Interviewer: The surface this nanobody covers is a helix, a strand and the adjoining loop of an NYN domain-containing protein from Suessiales.

The target sequence is: MAKRCTLLMDSDVHGPPSWPVALEVVRSEGSLVSASIFIAEGTGFTMDTDWGKRLQELGIEPKVVPAKEASIELCAEAMRLVMEEDVNVVCLAVKEDDFATLSQKLRTAGNTAGKQFSILEIGSLGDS

The starting nanobody is: QVQLVESGGGSVQPGGSLRLSCVVSGYTFSISYMGWFRQVPGKGLEWVSGIVRISGITYYADSVKGRFTISQDNAKNTVYLQMNSLKPEDTAMYYCAALLYAIAGGTYQPYWGKGTQVTVSS

Predicted starting complex, target first:
């Protein structure tokens, strides 16, 4: 079965130096179906900012969300991709402390939906 | 304990060359990515070059393309950065970084070296 991969990033720990690295690592796993980065409301982000221009160049879709809702929105998008786009590898570029929780939520949702997929963690190289 | 050790830094005149090396030791799983980053005091961290170990595909920042070459020695878990046609703007602390794949948990774990100084001046 061909690997169909998504990259879901949390902007709090994955800044611009990390983005090209994460994309290339995910591409080494299989075909990249989508890449998204979750950005908190109120940060001043727009597509005209340096971040917006860089994300457009890299083909990473920004998703602006309420700060407290990032985990929920990330999981919702992951499951949409699994269910609707046949994604079978979910790559998470998130805070180390969040990965275990998000993985557990996704595995529970996948079991309920009768879907198999792999979950991978991408550590940040862009914030030190 | 995973360690990354850079070497090969030093001082050169503009137009000169240096070769940086980075050796990874103490690891238990495969190295998936190795790369070079640099930092000038008072400026942010800048990605320079990287290599995806399995595919061997290399990547370069526009500012170094054509002048720098990243390569690897698969047998020694070593990555090299050949830096030619050096400019004063290349003066920085150069850091090696790696993502190692830890099969437990399916994680690409980041590791950093301590850095090696490159100085390009007349």
């Amino acid at each position: 079965m061909a690997k169909r991969c998504t990259l879901l990033m949390d902007s709090d720990v994955h800044g611009p130096p990390s983005w090209p690295v994460a994309l290339e690592v995910v591409r080494s796993e299989g075909s990249l179906v989508s890449a998204s980065i979750f950005i908190a409301e109120g940060t001043g982000f727009t597509m005209d900012t340096d971040w917006g221009k860089r994300l457009q160049e890299l083909g990473i879709e920004p998703k602006v969300v309420p700060a407290k809702e990032a985990s929920i929105e990330l999981c919702a998008e992951a499951m949409r991709l699994v269910m609707e786009e046949d994604v079978n590898v979910v790559c998470l570029a998130v805070k180390e402390d969040d990965f275990a929780t998000l993985s557990q939520k996704l595995r529970t949702a996948g079991n309920t939906a009768g879907k198999q997929f792999s979950i991978l963690e991408i550590g940040s190289l862009g914030d030190s | 304990q995973v360690q990354l050790v850079e070497s090969g830094g030093g001082s050169v005149q503009p137009g000169g060359s240096l070769r940086l090396s980075c050796v990874v030791s103490g690891y238990t799983f495969s190295i998936s990515y190795m790369g070079w980053f640099r930092q000038v005091p008072g400026k942010g961290l800048e990605w320079v070059s990287g290599i995806v170990r399995i595919s061997g595909i290399t990547y370069y920042a526009d500012s170094v393309k054509g002048r720098f070459t990243i390569s690897q020695d698969n047998a020694k878990n070593t990555v090299y950065l050949q830096m030619n046609s050096l400019k004063p703007e290349d003066t920085a602390m150069y850091y090696c970084a790696a993502l190692l794949y830890a099969i437990a948990g399916g994680t690409y774990q980041p590791y950093w070296g301590k850095g090696t100084q490159v100085t390009v001046s007349s």

How do they meet?

Designer: With each chain numbered sequentially, the binder's CDR3 loop runs along target residues Glu121 to Gly123, CDR2 meets Glu24 on the helix, and several binder side chains surround target Leu125. All structures and binding effects here are computed predictions, not experimental measurements.

Interviewer: What does Y108L do in CDR3?

Designer: The modelled interaction gets much weaker. Binder Tyr108 lies against target Val25, Glu29 and Ile122, hydrogen-bonds to Glu29, and pairs its backbone with Glu121 and Gly123. Leucine yields no reliable pose, perhaps because it cannot bridge helix and strand as tyrosine does.

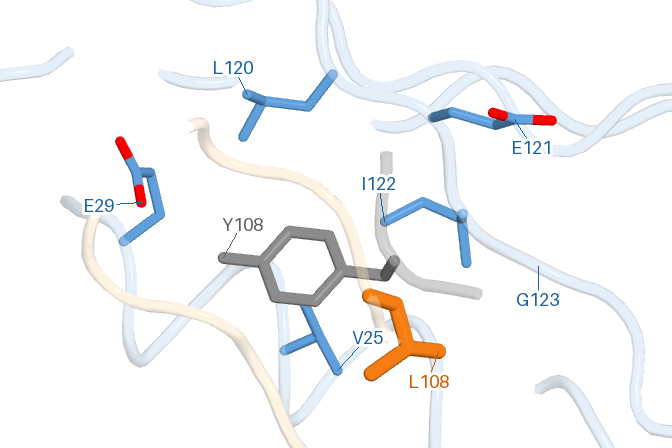
Y108L is shown near target Val25, Glu29 and Ile122, with the old side chain gray, the new one orange and target residues blue. Throughout, dashed lines are the polar contacts of just the one model drawn; some don't hold up in repeat predictions, and the text doesn't count them.

Interviewer: And T107N, next door?

Designer: That variant is far less likely to bind, by the model. Binder Thr107 rests against target Glu121 and hydrogen-bonds to it. Asparagine is also polar, but the binder's placement becomes uncertain, so threonine's compact, branched shape may matter.

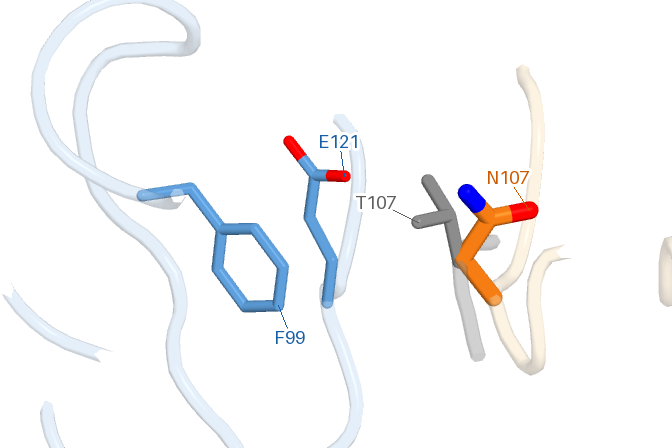
T107N is shown with target Phe99 and Glu121.

Interviewer: What about Y33W/L99N together?

Designer: The pair greatly weakens the modelled interaction. Binder Tyr33 in CDR1 contacts target Val21 and Leu125, and binder Leu99 in CDR3 also meets Leu125. The variant has no dependable pose, and this trial cannot separate the two edits.

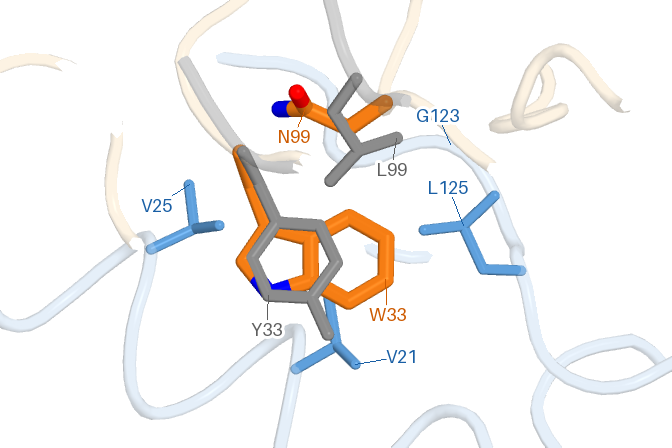
Y33W/L99N is overlaid on the earlier pose, near target Val21 and Leu125.

Interviewer: How does Y33I fare?

Designer: Binding is less likely, by the model. Isoleucine is hydrophobic but lacks the broad ring that tyrosine sets against target Val21 and Leu125. Lost coverage is a plausible cause, though the new contacts are uncertain.

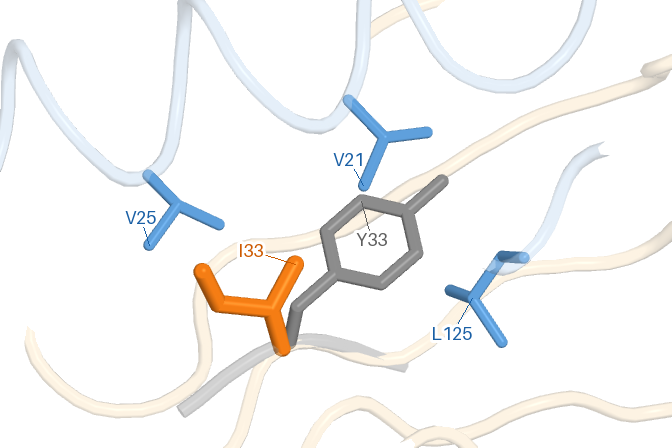
Y33I is overlaid on the earlier pose beside target Val21, Val25 and Leu125.

Interviewer: What happens with P110Q?

Designer: The modelled interaction becomes far weaker. Binder Pro110 in CDR3 sits against target Gly123 and Leu125, whereas glutamine gives no settled arrangement. Proline's ring may both fit this loop and restrain the binder's backbone.

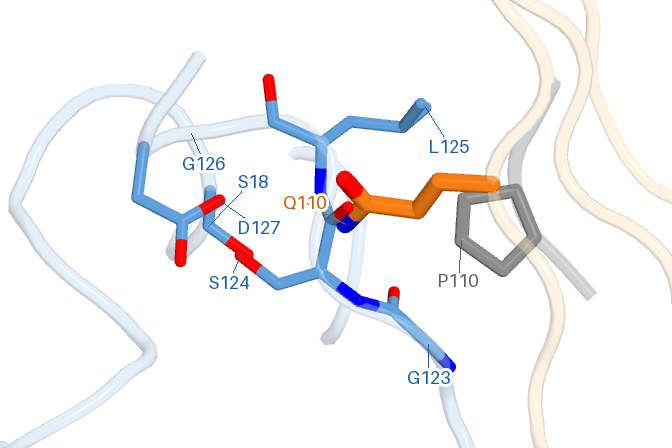
P110Q is overlaid on the earlier pose near target Gly123, Ser124 and Leu125.

Interviewer: And V52I, in CDR2?

Designer: The modelled interaction gets stronger, and V52I enters the baseline. Valine contacts target Glu24, while isoleucine reaches both Glu24 and Ser28. Its extra carbon seems to extend the packing to the next turn of the helix.

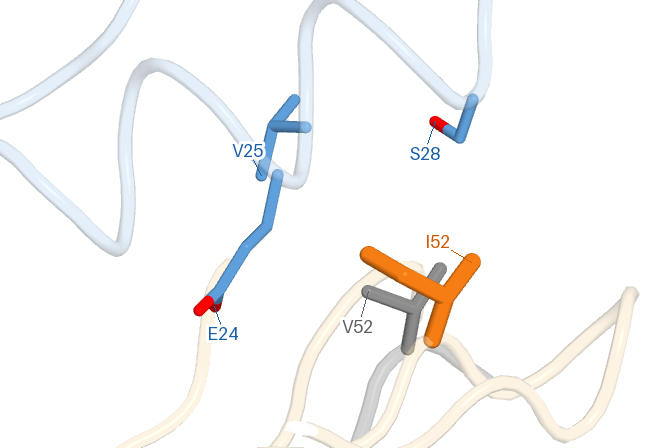
V52I is shown with target Glu24, Val25 and Ser28.

Interviewer: What comes of L99F/P110L?

Designer: By the model, it is much less likely to bind than the baseline. Binder Leu99 meets target Leu125, and binder Pro110 now lies along Gly123, Ser124 and Leu125. The variant cannot be placed reliably. Larger side chains may crowd this loop, but either edit could be responsible.

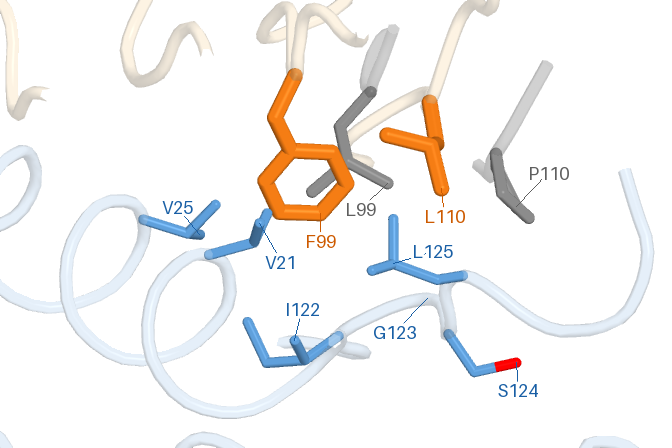
L99F/P110L is shown near target Val21, Gly123, Ser124 and Leu125.

Interviewer: And G106R/P110L?

Designer: This gives a far weaker modelled interaction. In the baseline, binder Gly106 in CDR3 makes a backbone hydrogen bond with target Glu121; the variant has no trustworthy pose. Losing Pro110 from the target loop is a recurring suspect, although arginine's own effect is not isolated.

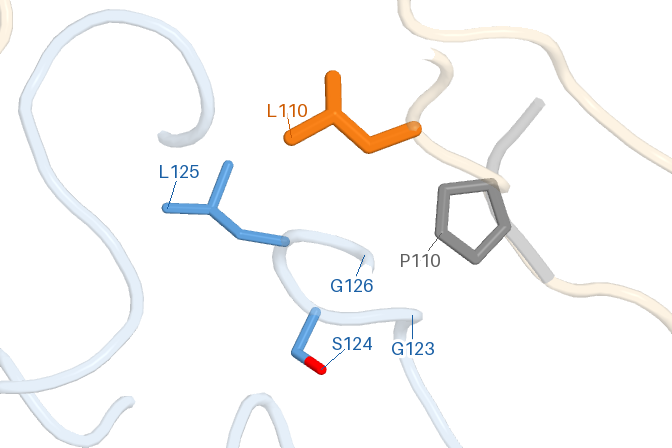
The P110L edit is shown with target Gly123, Ser124 and Leu125.

Interviewer: What does Y33W do alone?

Designer: The design is far more likely to bind, by the model, and becomes the baseline. Binder Tyr33 by now touches target Val21, Val25 and Leu125. Tryptophan keeps those contacts and adds a hydrogen bond to Glu24. Its broad ring with an NH donor appears to suit a hydrophobic patch bordered by an acid. That points to L99N as the problem in the earlier pair, although that variant also lacks V52I.

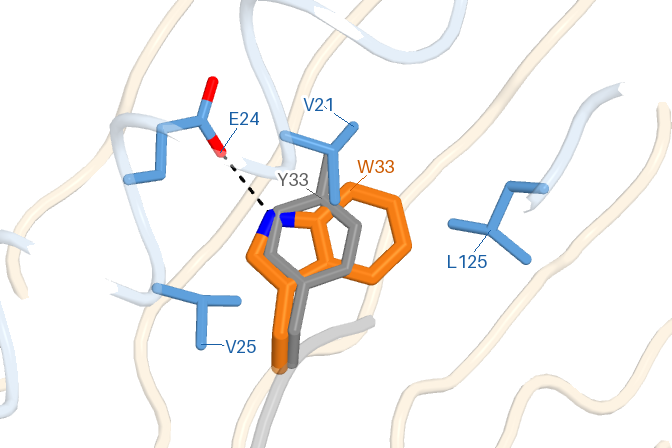
Y33W is shown with target Val21, Glu24, Val25 and Leu125.

Interviewer: How about I52R?

Designer: The modelled interaction weakens sharply. Binder Ile52 fits against target Glu24 and Ser28, while arginine leaves the pose unresolved. A positive charge might seem suited to Glu24, but this long side chain may not fit where valine and isoleucine do.

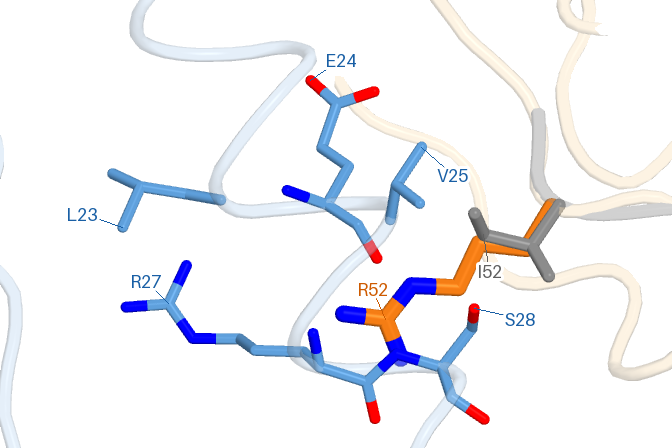
I52R is overlaid on the earlier pose near target Glu24, Arg27 and Ser28.

Interviewer: What about M34T in CDR1?

Designer: Predicted binding is essentially unchanged, so the baseline keeps Met34. Neither methionine nor threonine makes lasting contact with the target, which probably explains the indifference.

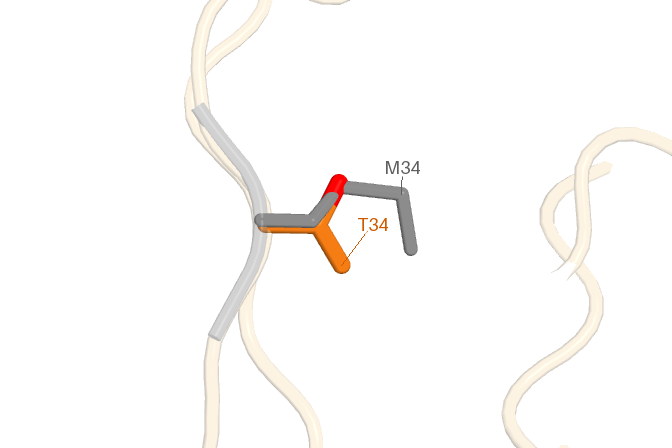
M34T is shown with no target residue near enough to draw.

Interviewer: And I31Q/Y111F?

Designer: Together they strengthen the modelled interaction, and both join the baseline. In CDR1, Ile31 has no consistent contact, while Gln31 grazes target Ser28. Binder residue 111 in CDR3 only brushes target Leu125 with either ring. Elsewhere, binder Leu99 gains contact with target Gly123, and binder Tyr101 loses contact with target Leu120. These shifts do not clearly explain the gain, and neither edit can take sole credit.

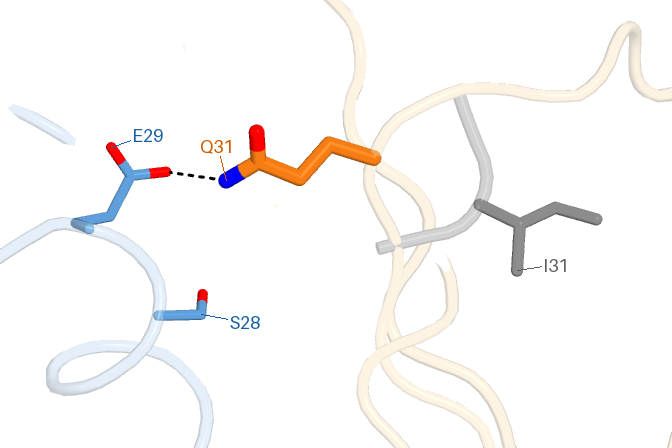
I31Q is shown near target Ser28 and Glu29, with the old binder overlaid on the new pose.

Interviewer: What does Y59W do in CDR2?

Designer: It makes binding less likely, by the model. Both tyrosine and tryptophan lie against target Glu24, so the contacts leave the decline unexplained.

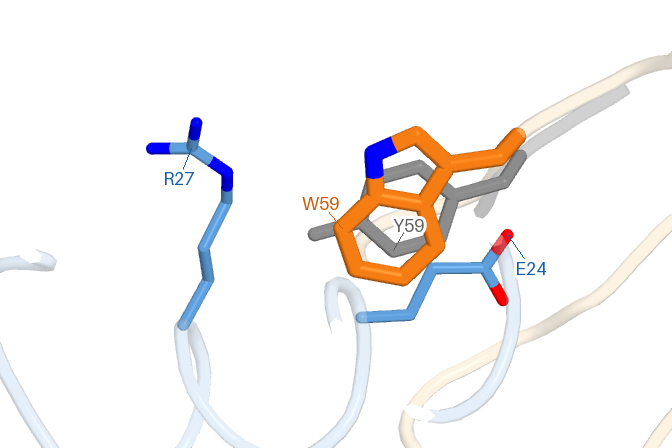
Y59W is shown with target Glu24 and Arg27.

Interviewer: How does W33M compare?

Designer: The modelled interaction is much weaker. Methionine still touches target Val21 and Val25, but loses tryptophan's contact with Leu125 and its hydrogen bond to Glu24. As with isoleucine here, hydrophobic character alone seems insufficient.

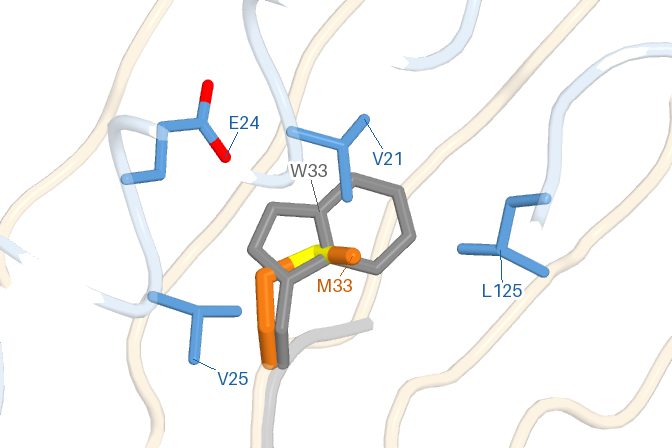
W33M is shown with target Val21, Glu24, Val25 and Leu125.

Interviewer: And Y108K?

Designer: By the model, binding becomes far less likely. Lysine could in principle pair with target Glu29, yet no credible pose emerges. Like leucine, it lacks the ring and hydroxyl that probably let tyrosine cover target Val25 and Ile122 while bonding to Glu29.

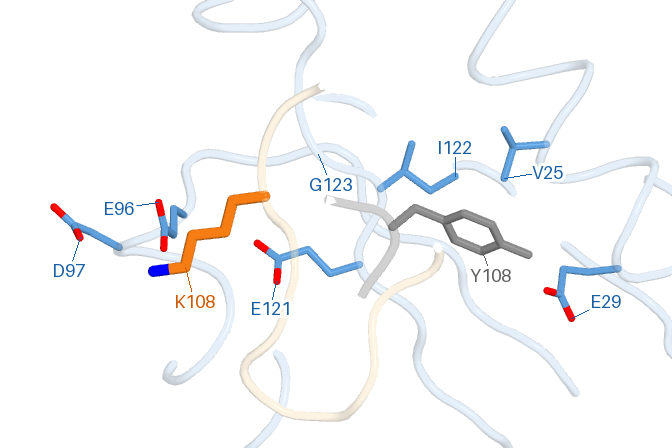
Y108K is overlaid on the earlier pose near target Val25, Glu29 and Ile122.

Interviewer: Which design ranks highest overall?

Designer: The one carrying I31Q/Y33W/V52I/Y111F. By the model, it is far more likely to bind than the start, and its interface is predicted with confidence.

Its sequence is: QVQLVESGGGSVQPGGSLRLSCVVSGYTFSQSWMGWFRQVPGKGLEWVSGIIRISGITYYADSVKGRFTISQDNAKNTVYLQMNSLKPEDTAMYYCAALLYAIAGGTYQPFWGKGTQVTVSS

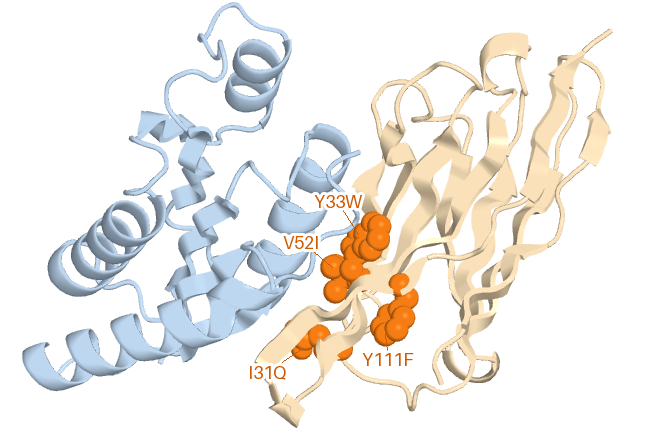
The whole final complex is shown with the target pale blue, the binder pale orange and the side chains changed by I31Q/Y33W/V52I/Y111F as orange spheres.

Interviewer: So what does this target want from a binder?

Designer: Along the helix, the predictions favor a broad aromatic ring at binder position 33, preferably tryptophan, which spans target Val21, Val25 and the loop's Leu125 while bonding to Glu24. Nearby, they prefer isoleucine at 52, against target Ser28, and tyrosine at 59. Binder framework residues Phe37, Leu45 and Trp47 also cover the helix, though no trial varies them.

Along the strand, they favor keeping the backbone pairing of binder Gly106 and Tyr108, with Thr107 bonding to target Glu121 and the tyrosine reaching target Glu29. Target Leu125 sits among binder Trp33, Phe37, Ala97, Leu99, Pro110 and Trp112, a largely hydrophobic enclosure that appears worth preserving. At the margins, binder Gln31 and Phe111 are favored as a pair.

The predictions argue against isoleucine or methionine at 33, tryptophan at 59, and the tested replacements for Thr107, Tyr108 and Pro110. Changes to Leu99 look risky too, though they appear only in paired edits. Placing a positive charge near a target glutamate, at binder position 52 or 108, fares poorly: the model seems to favor close fit and well-placed hydrogen bonds on this surface.